User: The target is the outer membrane protein assembly factor BamC, from Pseudomonadota: MNNSCCRSLAIASLCILLVGCYKAFPPVKSANVTHWQDGKPQATAQQLDPEQVKKLSDWLQSHRWGWHPVMATYQPSRLVWINHADDTKTSANLMKKVITVGQHQRSLSETESQELHSIIGAQEGG

The starting nanobody, numbered sequentially like the target: DVQLVESGGGVVQPGGSLRLSCVASGYDSFYWTYGWYRQAPGKEREKVAHIVGQIGPIYADSAKGRFTISRDESKNTVYLQMNSLRPEDTAAYYCRAENILTRESYWGQGTLVTVSS

Predicted complex (target, then binder):
């Protein structure tokens, strides 16, 4: 299924679709990561250091398009437990080709997936 | 300390439904997982369903399609809606809370579910 987020080409119908694909998350203040397999955490949670927090926050701030409401139930993979600068909290599930953040999901290019996995402290392949 | 109190168990015929409730004192939806487990006589306790942070629910194979776990944060309550009940669902059902950061966990005292004709 091709679920690409439409970019506006000056058509009113496309502008409506693009509004539904946009999401701005608050900046990240702190985060913890758990690695999951078969519904079980594989190790204790690891707190992201300040550099990882900044990179994650910047990534979310620079990738505001392509978000849709969560469309499936996903098994936990690399769960990021985010405390935002405004004290709201969200859980993010980082998978190979999809990330969920709260109630939103976004498809990931190979490059985007590698970037996020590197930030979290684990490459996509490991 | 987290205290968990289950309710909603009872006797029901096969094909029936029950809704279990777990009221948590000290409820916190972040950093805590909440789940339902069950233990049939002579068997080990097994996971039925749980909610991990704000991620969607995870179900055991035996529960998929029949059971729904949910929560109401305003009531500090986690629910297990059990539909299409079978005699093999007969067990004591327990609520569990676990802190993902510390791995500290708490159990409720359980509520009995009996499915028989």
């Amino acid at each position: 299924m091709n679920n690409s987020c439409c970019r506006s080409l000056a058509i009113a119908s496309l502008c409506i679709l693009l509004v539904g694909c946009y999401k701005a998350f608050p900046p990240v203040k702190s985060a913890n990561v758990t690695h999951w397999q078969d519904g079980k955490p594989q190790a204790t949670a690891q707190q992201l250091d300040p550099e990882q927090v900044k990179k994650l926050s910047d990534w979310l701030q620079s990738h505001r398009w392509g978000w849709h409401p969560v469309m499936a139930t996903y098994q936990p993979s690399r769960l990021v437990w985010i405390n935002h600068a405004d004290d709201t909290k969200t859980s993010a599930n980082l998978m190979k080709k999809v990330i969920t953040v709260g109630q939103h999901q976004r498809s990931l290019s190979e490059t985007e997936s590698q970037e996020l996995h590197s930030i979290i402290g684990a490459q996509e392949g490991g | 300390d987290v205290q968990l109190v289950e309710s909603g168990g009872g006797v029901v015929q096969p094909g029936g439904s029950l809704r279990l409730s777990c009221v948590a004192s000290g409820y916190d939806s972040f950093y805590w997982t909440y789940g339902w487990y069950r233990q049939a006589p002579g068997k080990e306790r097994e996971k039925v369903a749980h909610i991990v942070g704000q991620i969607g629910p995870i179900y055991a194979d035996s529960a998929k399609g029949r059971f729904t776990i949910s929560r109401d944060e305003s009531k500090n309550t986690v629910y297990l809606q059990m539909n299409s009940l079978r005699p093999e669902d007969t067990a004591a059902y327990y609520c569990r809370a676990e802190n993902i950061l510390t791995r500290e966990s708490y159990w409720g005292q359980g509520t009995l579910v009996t499915v028989s004709s």

Model: All structures and outcomes here are computed predictions, not measurements.

User: Nanobody CDR2 residue Ile55 contacts target Leu79 and Asn93, and Ile58 contacts target Pro76. Do I55V and I58F damage the interface?

Model: No, predicted binding holds, and the parent sequence stays. Val55 loses target Leu79 while Phe58 reaches additional residues, so the effects may cancel.

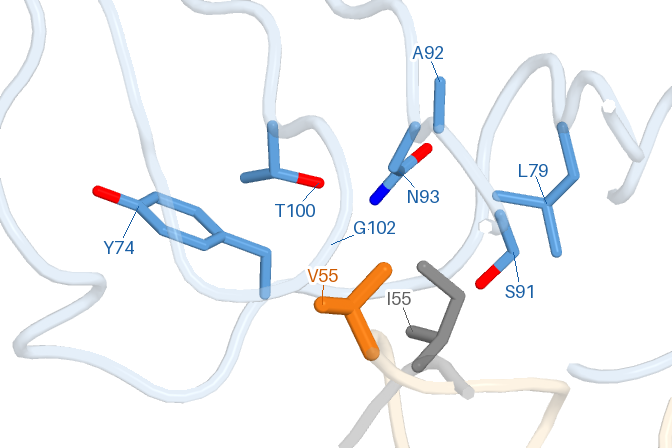
I55V near target Leu79 and Asn93, with the old side chain gray, the new one orange and target residues blue. Throughout, dashed lines are the polar contacts of just the one model drawn; the discussion ignores those that don't recur across predictions.

User: Tyr31 in CDR1 rests on target Trp81, and Arg103 in CDR3 grazes target Pro41. Is the Y31V, R103I design tighter or looser?

Model: Much looser, by prediction, with no reliable pose. Losing an aromatic ring against the tryptophan may be responsible.

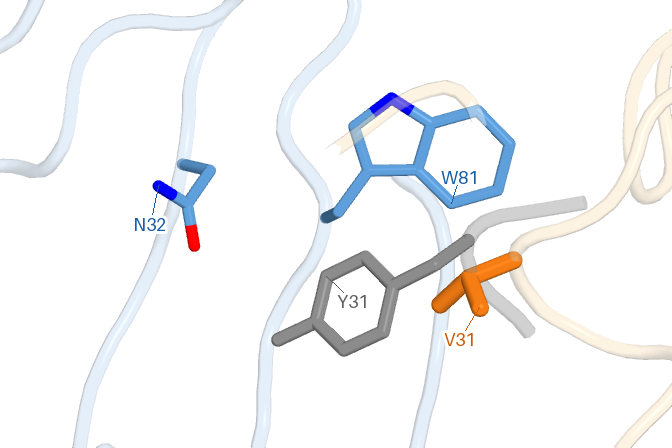
Y31V near target Asn32 and Trp81.

User: Leu101 in CDR3 contacts target Asn32. Should I expect L101A with I55V to leave binding intact?

Model: No, expect it to worsen greatly; the complex cannot be modelled confidently. I55V was tolerated earlier, so suspicion falls on shortening Leu101.

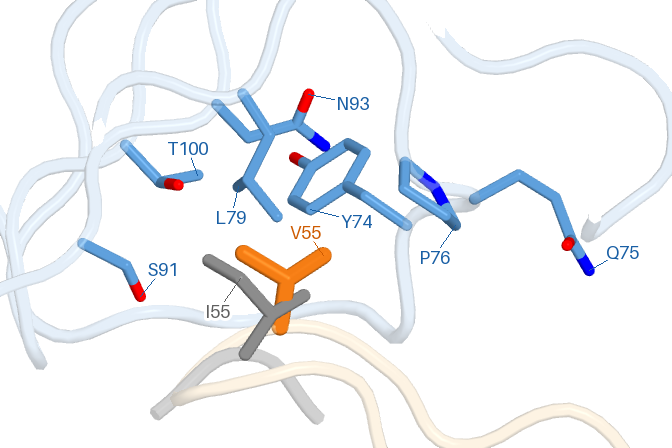
I55V near target Pro76, Leu79 and Asn93.

User: Thr102 has no steady target contact. Would you keep or drop T102N with I55V?

Model: Keep it; predicted binding improves, making this the parent sequence. Val55 adds target Pro76, and Asn102 brushes target Thr44. Nanobody Ile100 gains a backbone hydrogen bond with target Ala45, suggesting that CDR3 settles better.

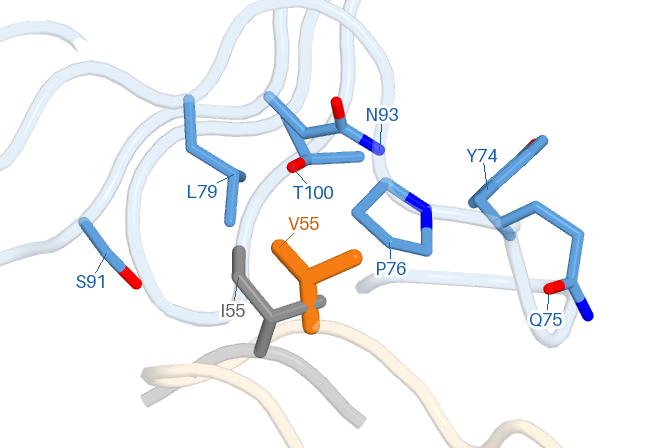
I55V beside target Pro76, Leu79 and Asn93.

User: Thr33 now sits against target Trp36 and Trp81, and Gly53 skims target Trp81 and Ser91. Is T33D with G53N an improvement?

Model: No, a large predicted step backward, without a dependable pose. A charge against two tryptophans is probably costly, and position 53 may lack room for a side chain.

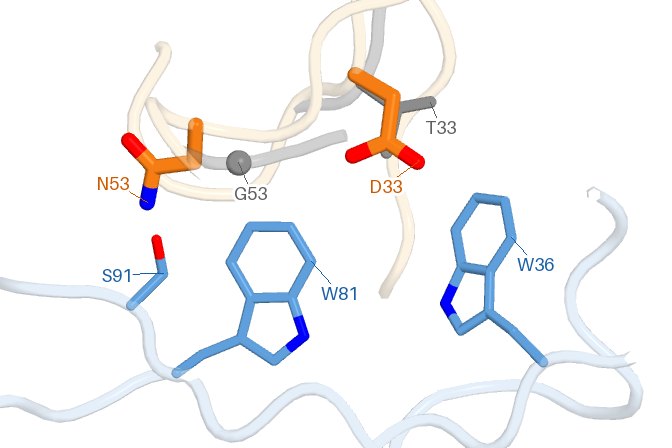
T33D and G53N near target Trp36, Trp81 and Ser91.

User: Phe30 in CDR1 lies against target Trp81, Lys89 and Thr90. Does F30Y with G53R make the nanobody stick better?

Model: No, predicted binding is far worse, and its placement is uncertain. Crowding at position 53 could again be the cause, as could the added hydroxyl.

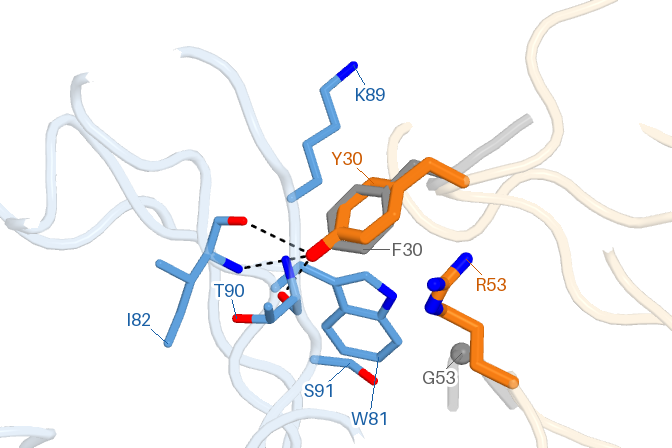
F30Y and G53R near target Trp81, Lys89 and Ser91.

User: Val55 contacts target Pro76, Leu79 and Asn93, while Ile100's side chain meets target Thr34 and Trp81. Do V55T and I100Q harm the interface?

Model: Yes, binding likely suffers. Thr55 retains only target Asn93, and Gln100 loses target Thr34. Both positions seem to prefer nonpolar side chains.

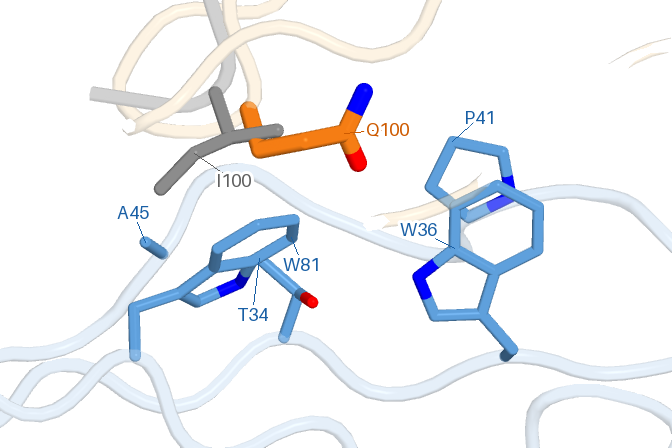
I100Q near target Thr34, Ala45 and Trp81.

User: Val52 in CDR2 nestles against target Trp36, Leu79 and Trp81. Is V52F with F30H tighter or looser?

Model: Looser, in the prediction. His30 keeps only target Lys89, and Phe52 trades target Trp81 for Pro76. Two lost contacts with that tryptophan plausibly explain it.

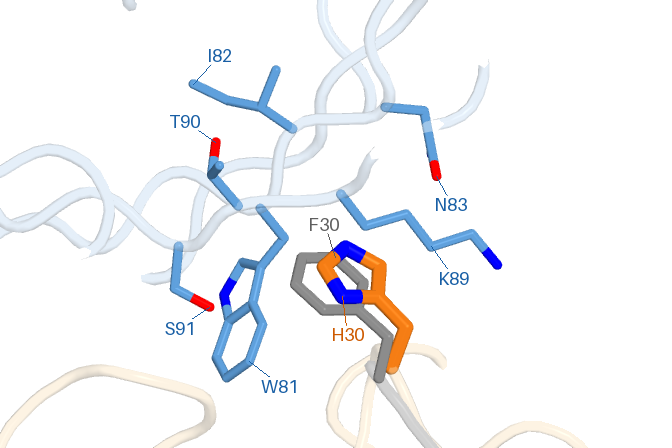
F30H near target Trp81, Lys89 and Thr90.

User: Phe30 and Tyr31 both touch target Trp81. Should F30W with Y31S change binding?

Model: Yes, it is predicted to weaken sharply. Trp30 keeps the old contacts and adds more, but Ser31 hardly reaches target Trp81, and nanobody Thr33 loses it. A larger ring at 30 apparently cannot replace the one at 31.

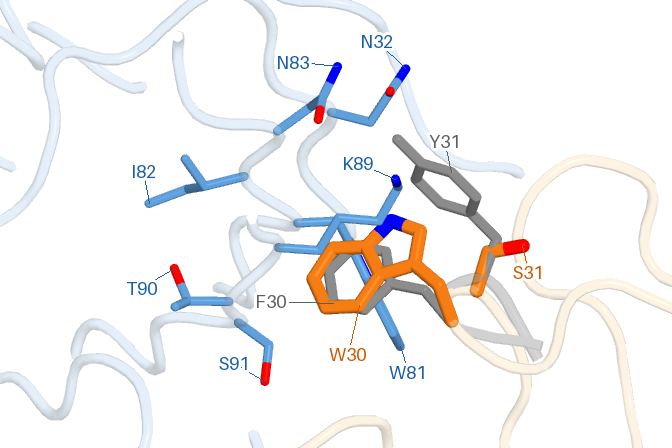
F30W and Y31S near target Trp81, Asn83 and Lys89.

User: Gly56 lightly touches target Thr73 and Tyr74. Would you keep G56S with F30D?

Model: Drop it; predicted binding falls steeply, and no convincing pose emerges. Aspartate probably cannot supply phenylalanine's nonpolar surface, and serine may restrict the loop.

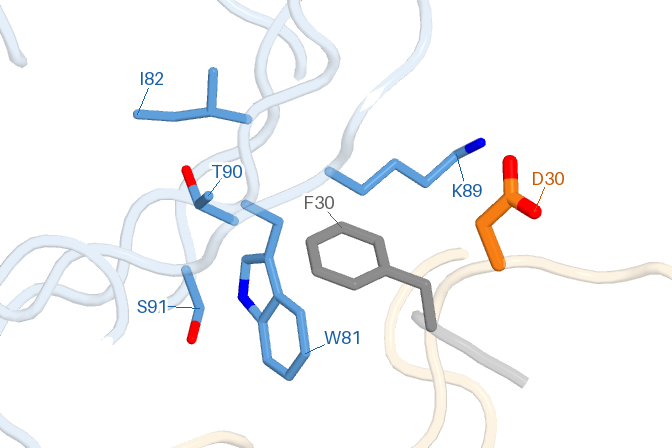
F30D, laid onto the earlier design's pose, near target Trp81 and Lys89.

User: Does F30Y with I100R, changing two neighbors of target Trp81, improve on the parent sequence?

Model: No, it is predicted to be far worse, with no trustworthy pose. Arginine may be too long and polar here, though F30Y remains a suspect too.

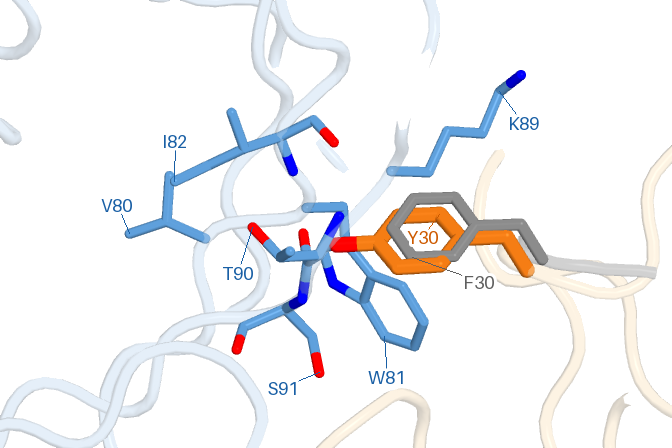
F30Y, laid onto the earlier design's pose, near target Trp81 and Thr90.

User: Ile100 contacts target Thr34 and Trp81, and Arg103 now rests on target Thr44. Does I100V with R103L make it stick better?

Model: Yes, predicted binding improves, and this becomes the parent sequence. Val100 adds target Trp36, while Leu103 spans target Pro41, Ala43 and Thr44, a stretch that plausibly suits its nonpolar surface. Nanobody Tyr31 also gains hydrogen bonds to target Asn32 and Asn83.

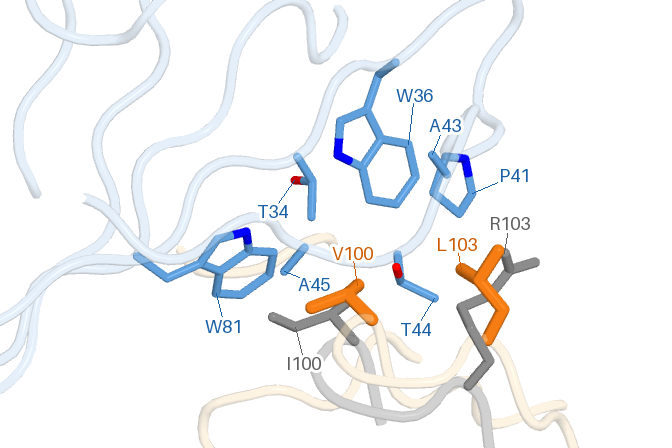
I100V and R103L near target Trp36, Pro41, Thr44 and Trp81.

User: Phe30 now contacts target Trp81, Ile82, Lys89 and Thr90, and Glu98 meets target Pro41. Do F30M and E98A damage the interface?

Model: Yes, binding likely suffers badly. Met30 loses target Thr90, Ala98 has no steady contact, and nanobody Tyr31 loses its bond to target Asn83. A flexible chain may brace CDR1 less well than a ring.

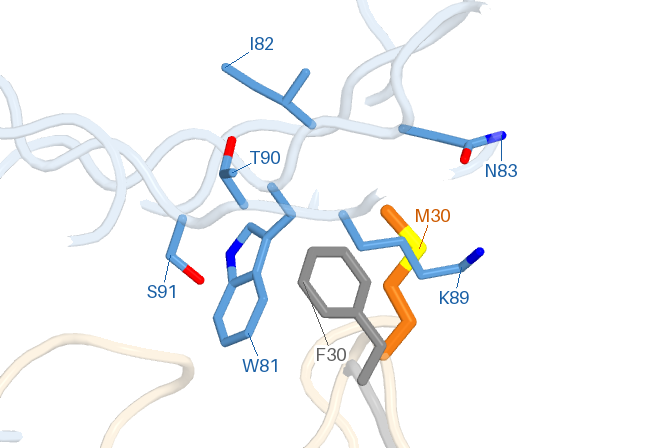
F30M near target Trp81, Ile82, Lys89 and Thr90.

User: Pro57 grazes target Thr73, and Asn102 grazes target Thr44. Is the P57L, N102G design tighter or looser?

Model: Looser, as modelled. Leu57 gains a backbone hydrogen bond with target Tyr74, but nanobody Tyr31 loses target Asn32 and Val55 loses target Pro76. Glycine may loosen CDR3, though the contacts leave the cause unclear.

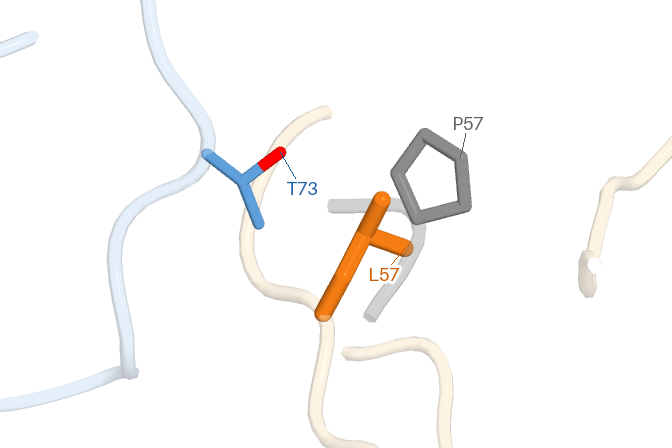
P57L beside target Thr73.

User: Val52 still contacts target Trp36, Leu79 and Trp81. Should V52I with F30T leave binding intact?

Model: No, a large loss is predicted. Ile52 keeps those partners and adds target Pro76, whereas Thr30 retains only target Lys89, so the missing ring is the likelier cause.

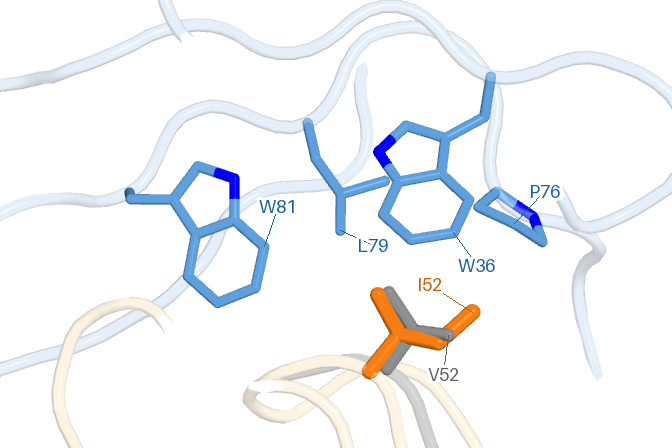
V52I near target Trp36, Pro76, Leu79 and Trp81.

User: Val55 contacts target Pro76, Leu79 and Asn93, and Val100 contacts target Thr34, Trp36 and Trp81. Would you keep V55I with V100A?

Model: Drop it; predicted binding declines. Ile55 has the same partners, but Ala100 keeps only target Trp81 and loses the backbone bond to target Ala45. Alanine looks too small.

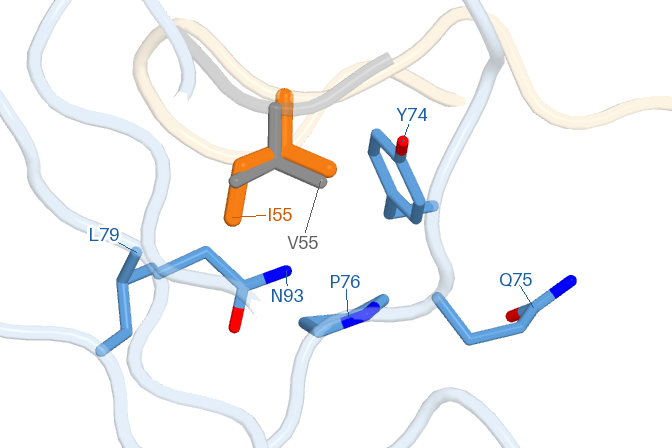
V55I near target Pro76, Leu79 and Asn93.

User: Tyr31 rests on target Trp81 and hydrogen-bonds to target Asn32 and Asn83, while Leu101 brushes target Asn32, Thr44 and Ala45. Is Y31D with L101I an improvement?

Model: No, a big predicted step backward. Asp31 loses both hydrogen bonds, probably for lack of reach. Ile101 gains a backbone bond to target Ala45, but nanobody Val100 loses its own.

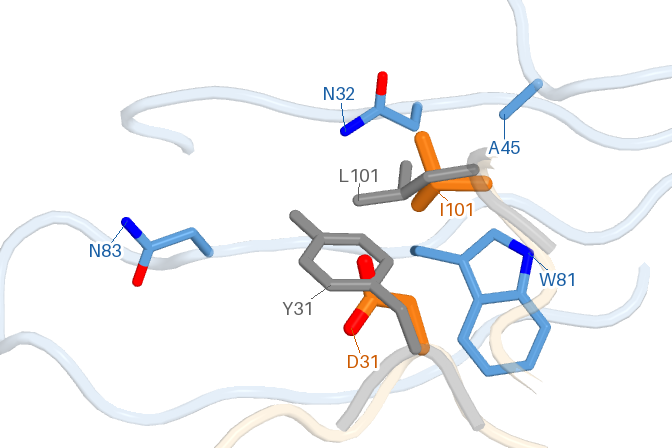
Y31D and L101I near target Asn32, Ala45, Trp81 and Asn83.

User: Gln54 contacts target Thr90 and Gly102 and hydrogen-bonds with target Ser91, while Pro57 skims target Thr73. Does Q54E with P57T make it stick better?

Model: Yes, predicted binding improves, giving a new parent sequence. Glu54 adds a hydrogen bond to the side chain of target Ser91. Thr57, with the backbone NH that proline lacks, bonds to the backbone of target Tyr74. Leu57 did so too in a design that fared worse, so that bond alone guarantees nothing.

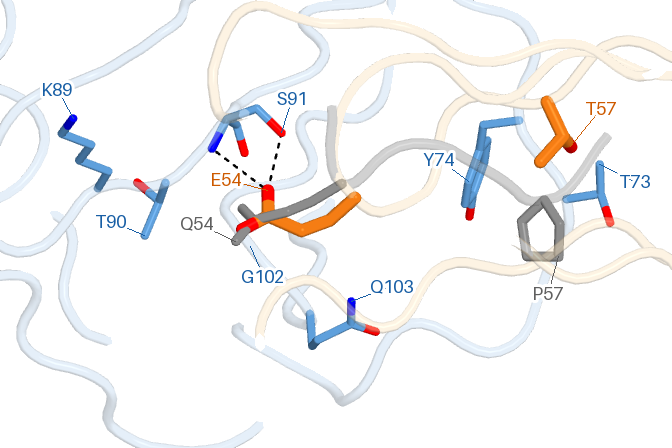
Q54E and P57T near target Thr73, Tyr74, Ser91 and Gly102.

User: Which design is best overall, and what does this target want?

Model: That last design, carrying Q54E, I55V, P57T, I100V, T102N and R103L, is predicted to bind far better than the start: DVQLVESGGGVVQPGGSLRLSCVASGYDSFYWTYGWYRQAPGKEREKVAHIVGEVGTIYADSAKGRFTISRDESKNTVYLQMNSLRPEDTAAYYCRAENVLNLESYWGQGTLVTVSS

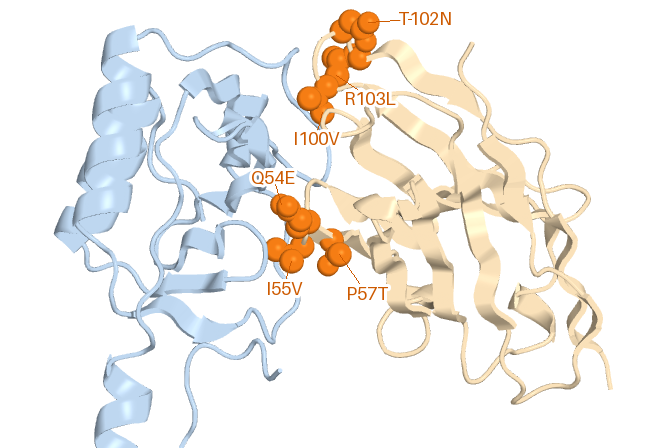
The final complex, with the target pale blue, the nanobody pale orange and side chains that differ from the start as orange spheres.

Mutations came in pairs, so individual preferences are inferences. The predictions favor surrounding target Trp81 with nanobody Phe30, Tyr31, Thr33, Val52 and Val100, while nanobody Thr33, His50 and Val52 cover target Trp36. Every design replacing Phe30 or Tyr31 fares worse, even with another aromatic residue at 30.

Compact aliphatic side chains suit nanobody positions 52, 55 and 100, and leucine at 103 suits target Pro41 and Thr44. Polar contacts complete the modelled interface, pairing nanobody Asp28 with target Lys89 in a salt bridge, Tyr31 with target Asn83, and Glu54 with target Ser91. Backbone bonds join nanobody Thr57 to target Tyr74 and Val100 to target Ala45.

The predictions argue against charges at nanobody positions 30, 31, 33 and 100, alanine at 100 or 101, and side chains in place of Gly53 or Gly56.